The starting design is a helical minibinder of 85 residues, modelled against a CZB domain-containing protein from Nautiliaceae. Its long first helix and its third helix lie along a largely helical face of the target, and the loop after the first helix also makes contact. Every structure and outcome described here is computed, and none has been confirmed by experiment.

Target sequence: MAIESKDDVDEVSAMIEGFRDKSLENKKYVDLASLRLLMDLAKLSHLIYKLNTHDSIIEEKEIPLTKDNECEFGRWLLMQDTVNKIGCYPEYKQIKDTLHKKIHALTNRALECIPEHSCINQKDKIIEIFKEIEHVSESLEKTMDILFEKYSEKPCNT

Starting design: SLLKEIKEKEEELKELKEEKEKKAKIIVEEAKELLDKLPNEELKSILKIALDAVSQNPDLVEDFYDFIKKKYKKFSKEFFEKLEK

Co-folded model of the target and the binder:
């Protein structure tokens, strides 16, 4: 009776600890998947943004000039929860302060030809700007991948 | 009290999943708005299907990104060729 009762308590305790361990693994998985998803959607959104910009240049059709802090990815970078989560990595600062800002600044500079209908007259300059946009875009994506790998290995708050 | 701990952990996990879905939906909606501006109707239709699928199953986003990036490389090459003419 006493031995059986103690063994039963030990079995229940082990089952509860197993549930806690599985719950912690599920939370870690959801957290990593959430960050990966947001980064992959940001990459996709910027590809579509560049396609729109190409069309705007070819058609000389005005689109809003978007600052880096006005797109959803840029707003996400500035959220306090984001800073708490990934702000400790140097890649976060590279993404926020350099690479993402450059994409918007270069794109907005290329779009300046549209109100004047001068894009054909400025085509050599626009070609060089979009070559740099492609280079910066590739650097941004690689830097996002590196940041995710670092976060998956050691979160900032550990 | 052990059952109470389990219920609290389950609620925390549910809240994390809901927050993930809410953030993903906002970015997907931004991408859909950008997509509506594309002039190529076949590409627009394919990307709308892809974004709807990602909205239902976010794990698909990486595969769709690779597909879309290949398409983008083709369109980017055409863009440069049009400017060089």
């Amino acid at each position: 009776m006493a031995i059986e009762s103690k063994d039963d308590v030990d079995e229940v305790s082990a089952m509860i600890e197993g549930f806690r361990d599985k719950s912690l693994e599920n939370k870690k998985y959801v957290d990593l998947a959430s960050l990966r998803l947001l980064m992959d959607l940001a990459k996709l959104s910027h590809l579509i943004y560049k396609l729109n910009t190409h069309d705007s240049i070819i058609e000389e059709k005005e689109i809003p000039l978007t600052k880096d802090n006005e797109c959803e990815f840029g707003r996400w970078l500035l959220m306090q929860d984001t800073v708490n989560k990934i702000g400790c990595y140097p890649e976060y600062k590279q993404i926020k302060d350099t690479l993402h800002k450059k994409i918007h600044a270069l794109t907005n500079r290329a779009l300046e030809c549209i109100p004047e209908h001068s894009c054909i007259n400025q085509k050599d300059k626009i070609i060089e700007i979009f070559k740099e946009i492609e280079h910066v875009s590739e650097s941004l994506e690689k830097t996002m991948d590196i940041l995710f790998e670092k976060y998956s290995e050691k979160p900032c708050n550990t | 009290s052990l059952l109470k701990e389990i219920k609290e952990k389950e609620e925390e996990l549910k809240e994390l999943k809901e927050e993930k879905e809410k953030k993903a939906k906002i970015i997907v909606e931004e991408a859909k708005e950008l997509l509506d501006k594309l002039p190529n109707e076949e590409l627009k239709s394919i990307l709308k299907i892809a974004l709807d699928a990602v909205s239902q199953n976010p794990d698909l986003v990486e595969d769709f990104y690779d597909f879309i990036k290949k398409k983008y490389k083709k369109f980017s090459k055409e863009f440069f060729e049009k400017l060089e003419k």

Each candidate carries one substitution in the binder and is compared with the parent, the best design up to that point.

The first candidate, Phe79→Tyr, alters a third-helix residue that rests against target His54, Ile57, Ile58 and Phe130. In the computational screen, it is predicted to weaken binding greatly. The variant cannot be placed on the target with confidence. This mostly nonpolar pocket probably has no room or suitable partner for an added hydroxyl.

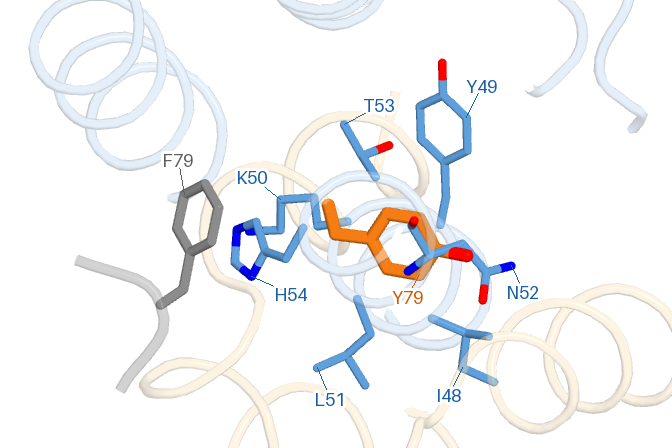
Phe79→Tyr, overlaid on the parent's pose near target Leu51 and His54, with the old side chain in gray, the new one in orange and target residues in blue. The close-ups each come from a single predicted structure, whose polar contacts are dashed; some don't hold up in repeat predictions, and the text doesn't count them.

Tyr72→Pro replaces a third-helix ring that contacts target Leu47, Lys50, Leu51 and His54 and hydrogen-bonds to Glu134. The variant's predicted grip is far looser than before, and no reliable binding mode emerges. Proline removes the ring and hydroxyl and also tends to break helices, so lost contacts and a distorted backbone may both contribute.

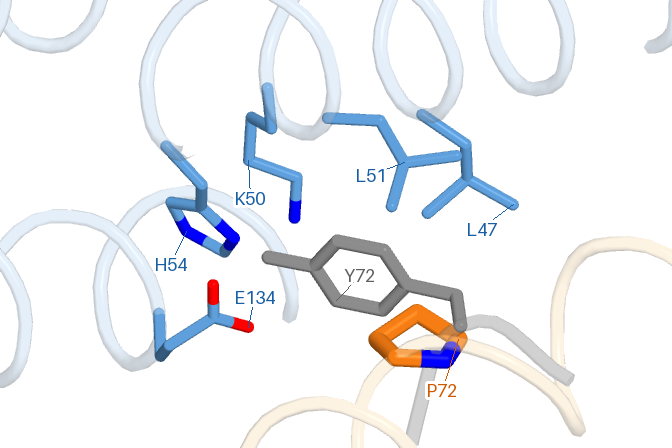
Tyr72→Pro, overlaid on the parent's pose beside target Leu47, Lys50, Leu51, His54 and Glu134.

Pro39→Lys falls in the loop after the first helix, where proline leans on target Asp55. Following this substitution, the modelled complex shows greatly improved binding, and the candidate becomes the parent. Lys39 keeps the contact, adds a backbone hydrogen bond to Asp55 and forms a salt bridge with target Glu59. Lysine suits this acidic patch, but the gain could also come from removing proline, which constrains the loop and has no backbone NH to donate.

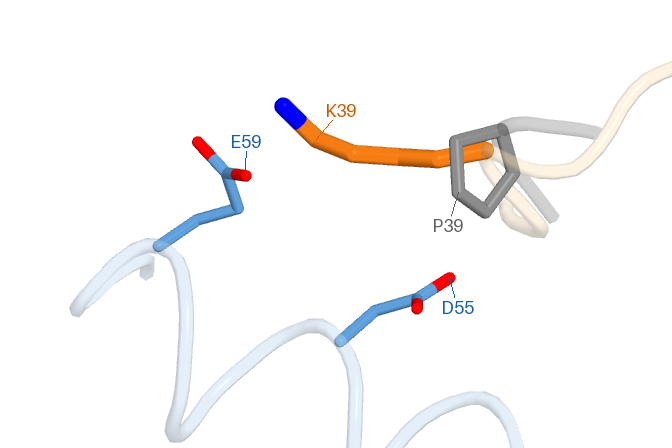
Pro39→Lys with target Asp55 and Glu59.

Lys20→Val shortens a first-helix side chain that lies against target Ala33, Ser34 and Leu37. The variant is predicted to bind about as well, and the parent is kept. Val20 touches target Val30 instead, while binder Ile27 gains a contact with target Leu37, so the changes in packing may offset one another.

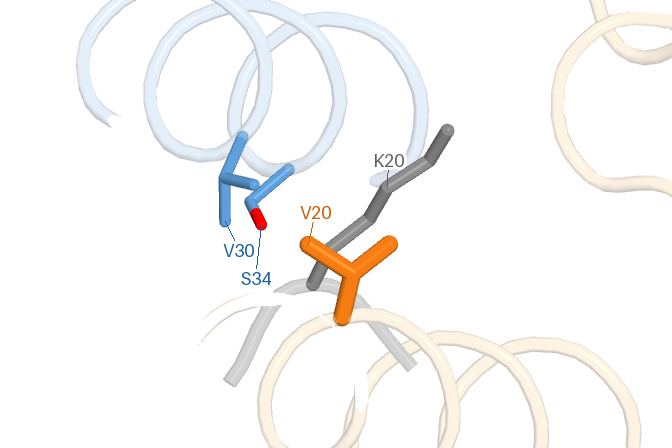
Lys20→Val near target Val30 and Ser34, with the parent overlaid on the new pose.

Glu84→Leu sits at the end of the third helix, where glutamate only grazes target Lys123 and Ile127. It is computed to be neutral for binding and is not retained. Leu84 settles against Ile127 and the binder shifts, but a nonpolar contact this peripheral appears to add little.

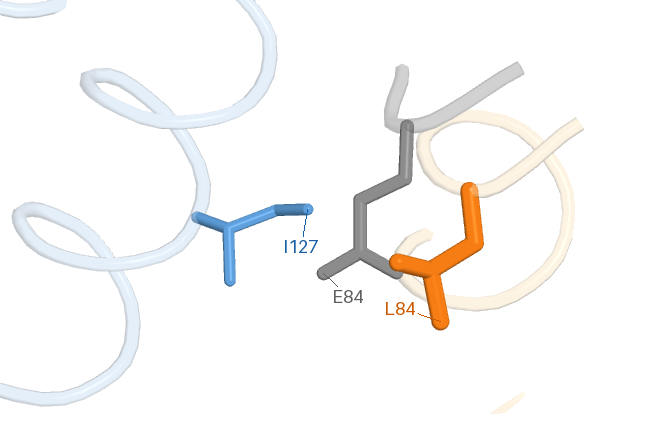
Glu84→Leu with target Ile127.

Lys37→Tyr changes the end of the first helix, which makes only glancing contact with target Asn52, Asp55 and Pro64. The screen predicts essentially unchanged binding, so the parent stands. The ring reaches target Ile63 and Pro64, but the hydrogen bond from binder Glu30 to target Ser45 and the salt bridge from binder Lys69 to target Glu138 disappear, possibly cancelling any benefit.

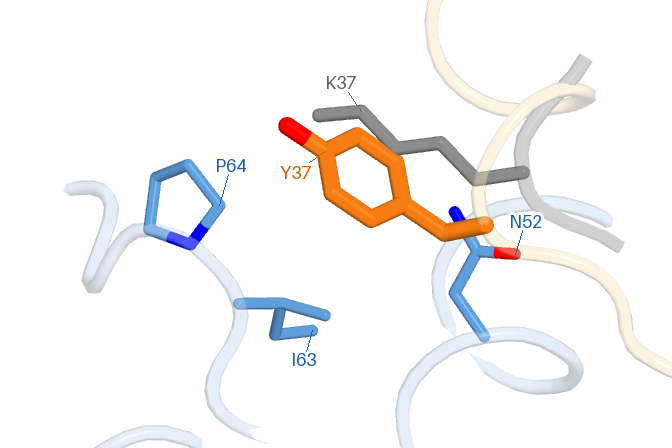
Lys37→Tyr with target Asn52, Ile63 and Pro64.

Lys39→Leu removes the loop lysine that engages target Asp55 and Glu59. The variant's modelled grip is no tighter or looser than before, and lysine stays. Leu39 has no salt bridge, but it contacts target Asn52 and hydrogen-bonds to it through the backbone. Since an uncharged residue serves about equally, the earlier gain probably owes more to the loss of proline than to positive charge.

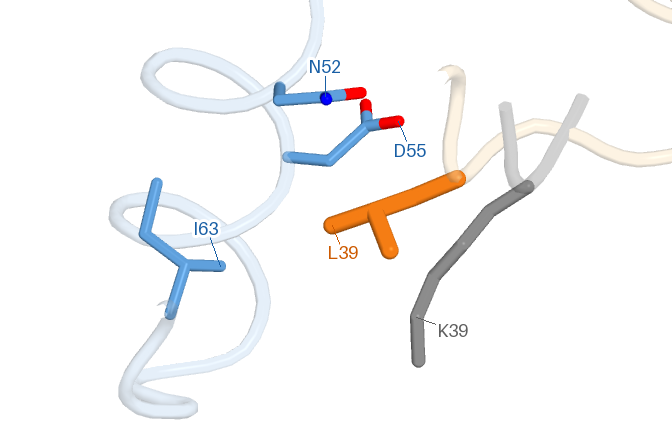
Lys39→Leu near target Asn52, Asp55 and Ile63, with the parent overlaid on the new pose.

Leu47→Val trims a residue in the binder's second helix that touches target Ile48. Following the substitution, the complex shows no real change in predicted binding, and leucine is kept. Valine preserves the contact, suggesting that either aliphatic side chain suffices.

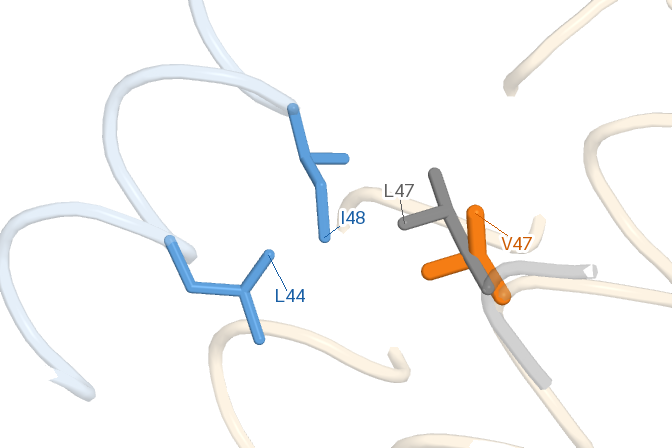
Binder Leu47→Val with target Leu44 and Ile48.

Asn40→Gln lengthens a loop residue that only brushes target Asp55. The variant is predicted to bind far worse, with no dependable placement on the target. So faint a contact does not explain the loss. Asparagine often caps helices or supports turns, and glutamine may be unable to hold the loop in the same shape.

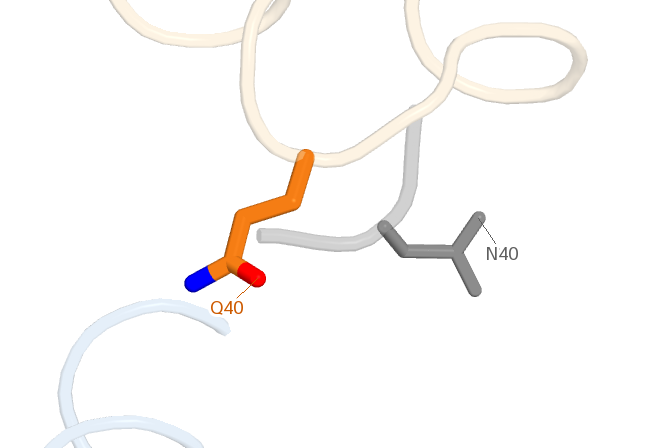
Asn40→Gln, overlaid on the parent's pose, with no target residue near enough to be drawn.

Ile68→Tyr enlarges a third-helix residue that rests on target Leu44. It is computed to be unfavorable for binding and is discarded. Tyr68 touches target Leu44 and Leu47 and hydrogen-bonds to the backbone of Ile48, but other contacts are lost, including binder Leu43 against target Leu51. The bulky ring may gain its own contacts at the expense of the surrounding fit.

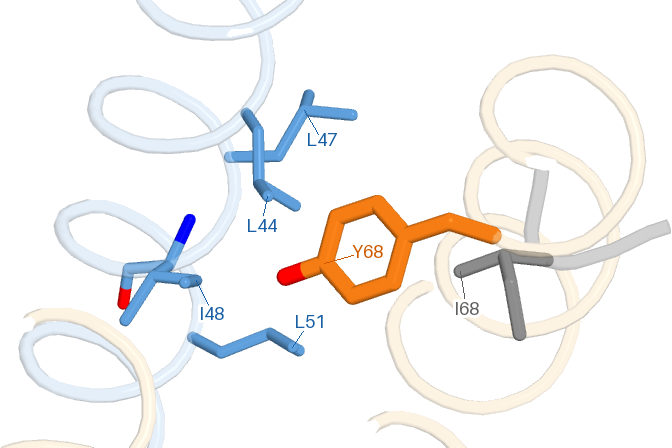
Ile68→Tyr with target Leu44, Leu47, Ile48 and Leu51.

Glu84→Ala returns to the glutamate at the fringe of target Lys123 and Ile127. In the screen, it is predicted to leave binding about the same, and the parent is unchanged. The binder shifts, with alanine still only skimming those residues. Taken with the leucine variant, this suggests that neither size nor charge matters much here.

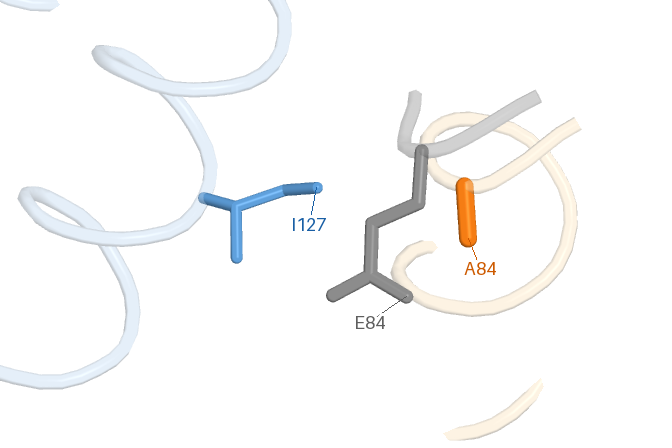
Glu84→Ala with target Ile127.

Phe79→Leu puts an aliphatic side chain into the pocket formed by target His54, Ile57, Ile58 and Phe130. The variant's computed grip is much looser than before, and phenylalanine stays. Leu79 reaches three of these residues but not Ile57, and binder Leu34 loses its contacts with target Ile48 and Asn52. With tyrosine also faring poorly, the pocket seems to need both the full ring and a nonpolar tip.

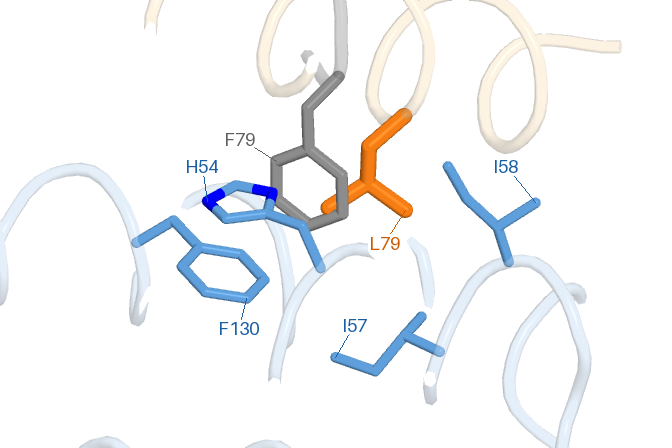
Phe79→Leu with target His54, Ile57, Ile58 and Phe130.

Tyr65→Phe removes the hydroxyl from a third-helix residue that contacts target Lys43, Leu44, Leu47 and Glu141 and hydrogen-bonds to the last of these. Following the substitution, the modelled complex shows improved binding, and this candidate becomes the parent. The binder shifts, leaving Phe65 against target Asp40 and Leu44. In the first helix, Leu16 gains a contact with target Asn26, Ile27 gains one with target Leu37, and Lys23 hydrogen-bonds to target Ser34, although the salt bridges to target Arg20 and Lys27 are lost. Releasing the hydrogen bond to Glu141 may let the whole binder seat more favorably.

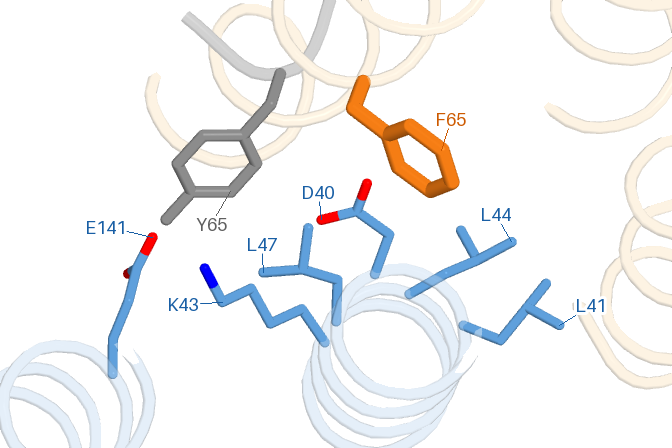
Tyr65→Phe with target Asp40, Leu41, Lys43, Leu44, Leu47 and Glu141.

Lys23→Phe replaces the first-helix lysine that now touches and hydrogen-bonds to target Ser34. The variant is expected to bind about as well and is not carried forward. Phe23 lies against target Val30 and Ser34, so nonpolar packing may make up for the missing hydrogen bond.

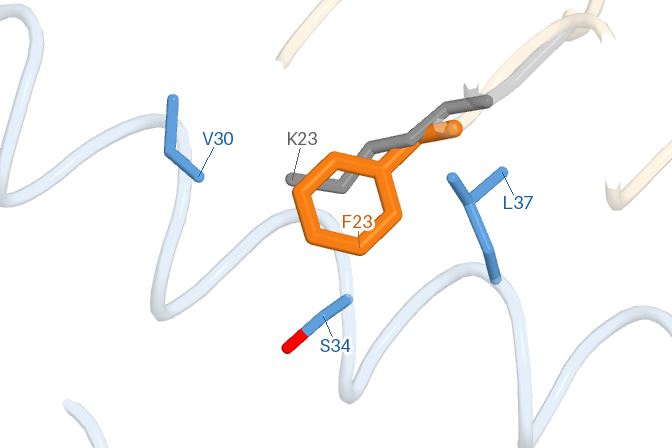
Lys23→Phe with target Val30, Ser34 and Leu37.

Leu13→Glu introduces a charge at a first-helix position that, in this parent, scarcely reaches target Asn26. It is predicted to be neutral for binding, and leucine is kept. Glu13 makes no consistent contact with the target, as would be expected of a largely exposed position.

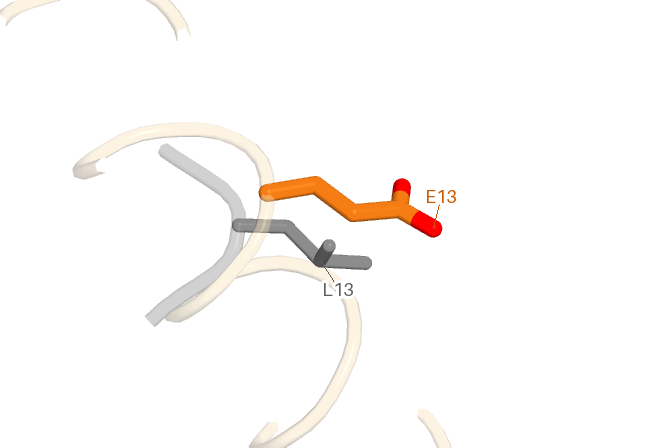
Leu13→Glu, with the parent overlaid on the new pose and no target residue near enough to be drawn.

Glu12→Gln removes the charge from a first-helix residue that touches and hydrogen-bonds to target Ser23. The screen predicts binding similar to that of the parent, which is retained. Gln12 has no persistent partner on the target, and the hydrogen bond from binder Lys23 to target Ser34 is also lost, suggesting that neither bond contributes much.

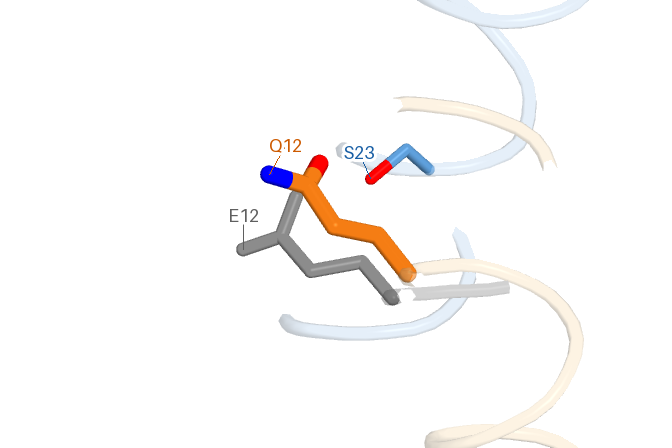
Glu12→Gln near target Ser23, with the parent overlaid on the new pose.

The best design overall carries Pro39→Lys and Tyr65→Phe. It has a confidently modelled interface and is predicted to bind far better than the starting design.

Final design: SLLKEIKEKEEELKELKEEKEKKAKIIVEEAKELLDKLKNEELKSILKIALDAVSQNPDLVEDFFDFIKKKYKKFSKEFFEKLEK

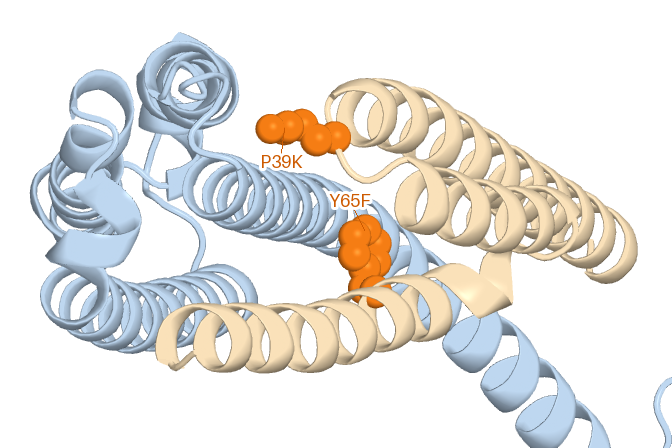
The final complex, with the target in pale blue, the binder in pale orange and the side chains that differ from the starting design as orange spheres.

For this target, the predictions favor an interface anchored by the binder's third helix. Position 79 calls for phenylalanine in the pocket of target His54, Ile57, Ile58 and Phe130. Tyr72 spans target Leu47 and Leu51 and bonds to Glu134, although its only tested replacement is proline. Near target Leu44, position 68 prefers isoleucine to bulky tyrosine, and position 65 prefers phenylalanine to tyrosine even at the cost of a hydrogen bond. Binder Ile27, Leu34, Leu38, Phe75, Phe80 and Leu83 supply further nonpolar packing but are untested.

In the loop, the models favor a residue at 39 that can donate a backbone hydrogen bond, with lysine and leucine about equal, and asparagine at 40. Positions 12, 13, 20, 23, 37, 47 and 84 tolerate the substitutions tried without a predicted gain. The changes to avoid are proline at 39 or 72, tyrosine or leucine at 79, tyrosine at 68 and glutamine at 40.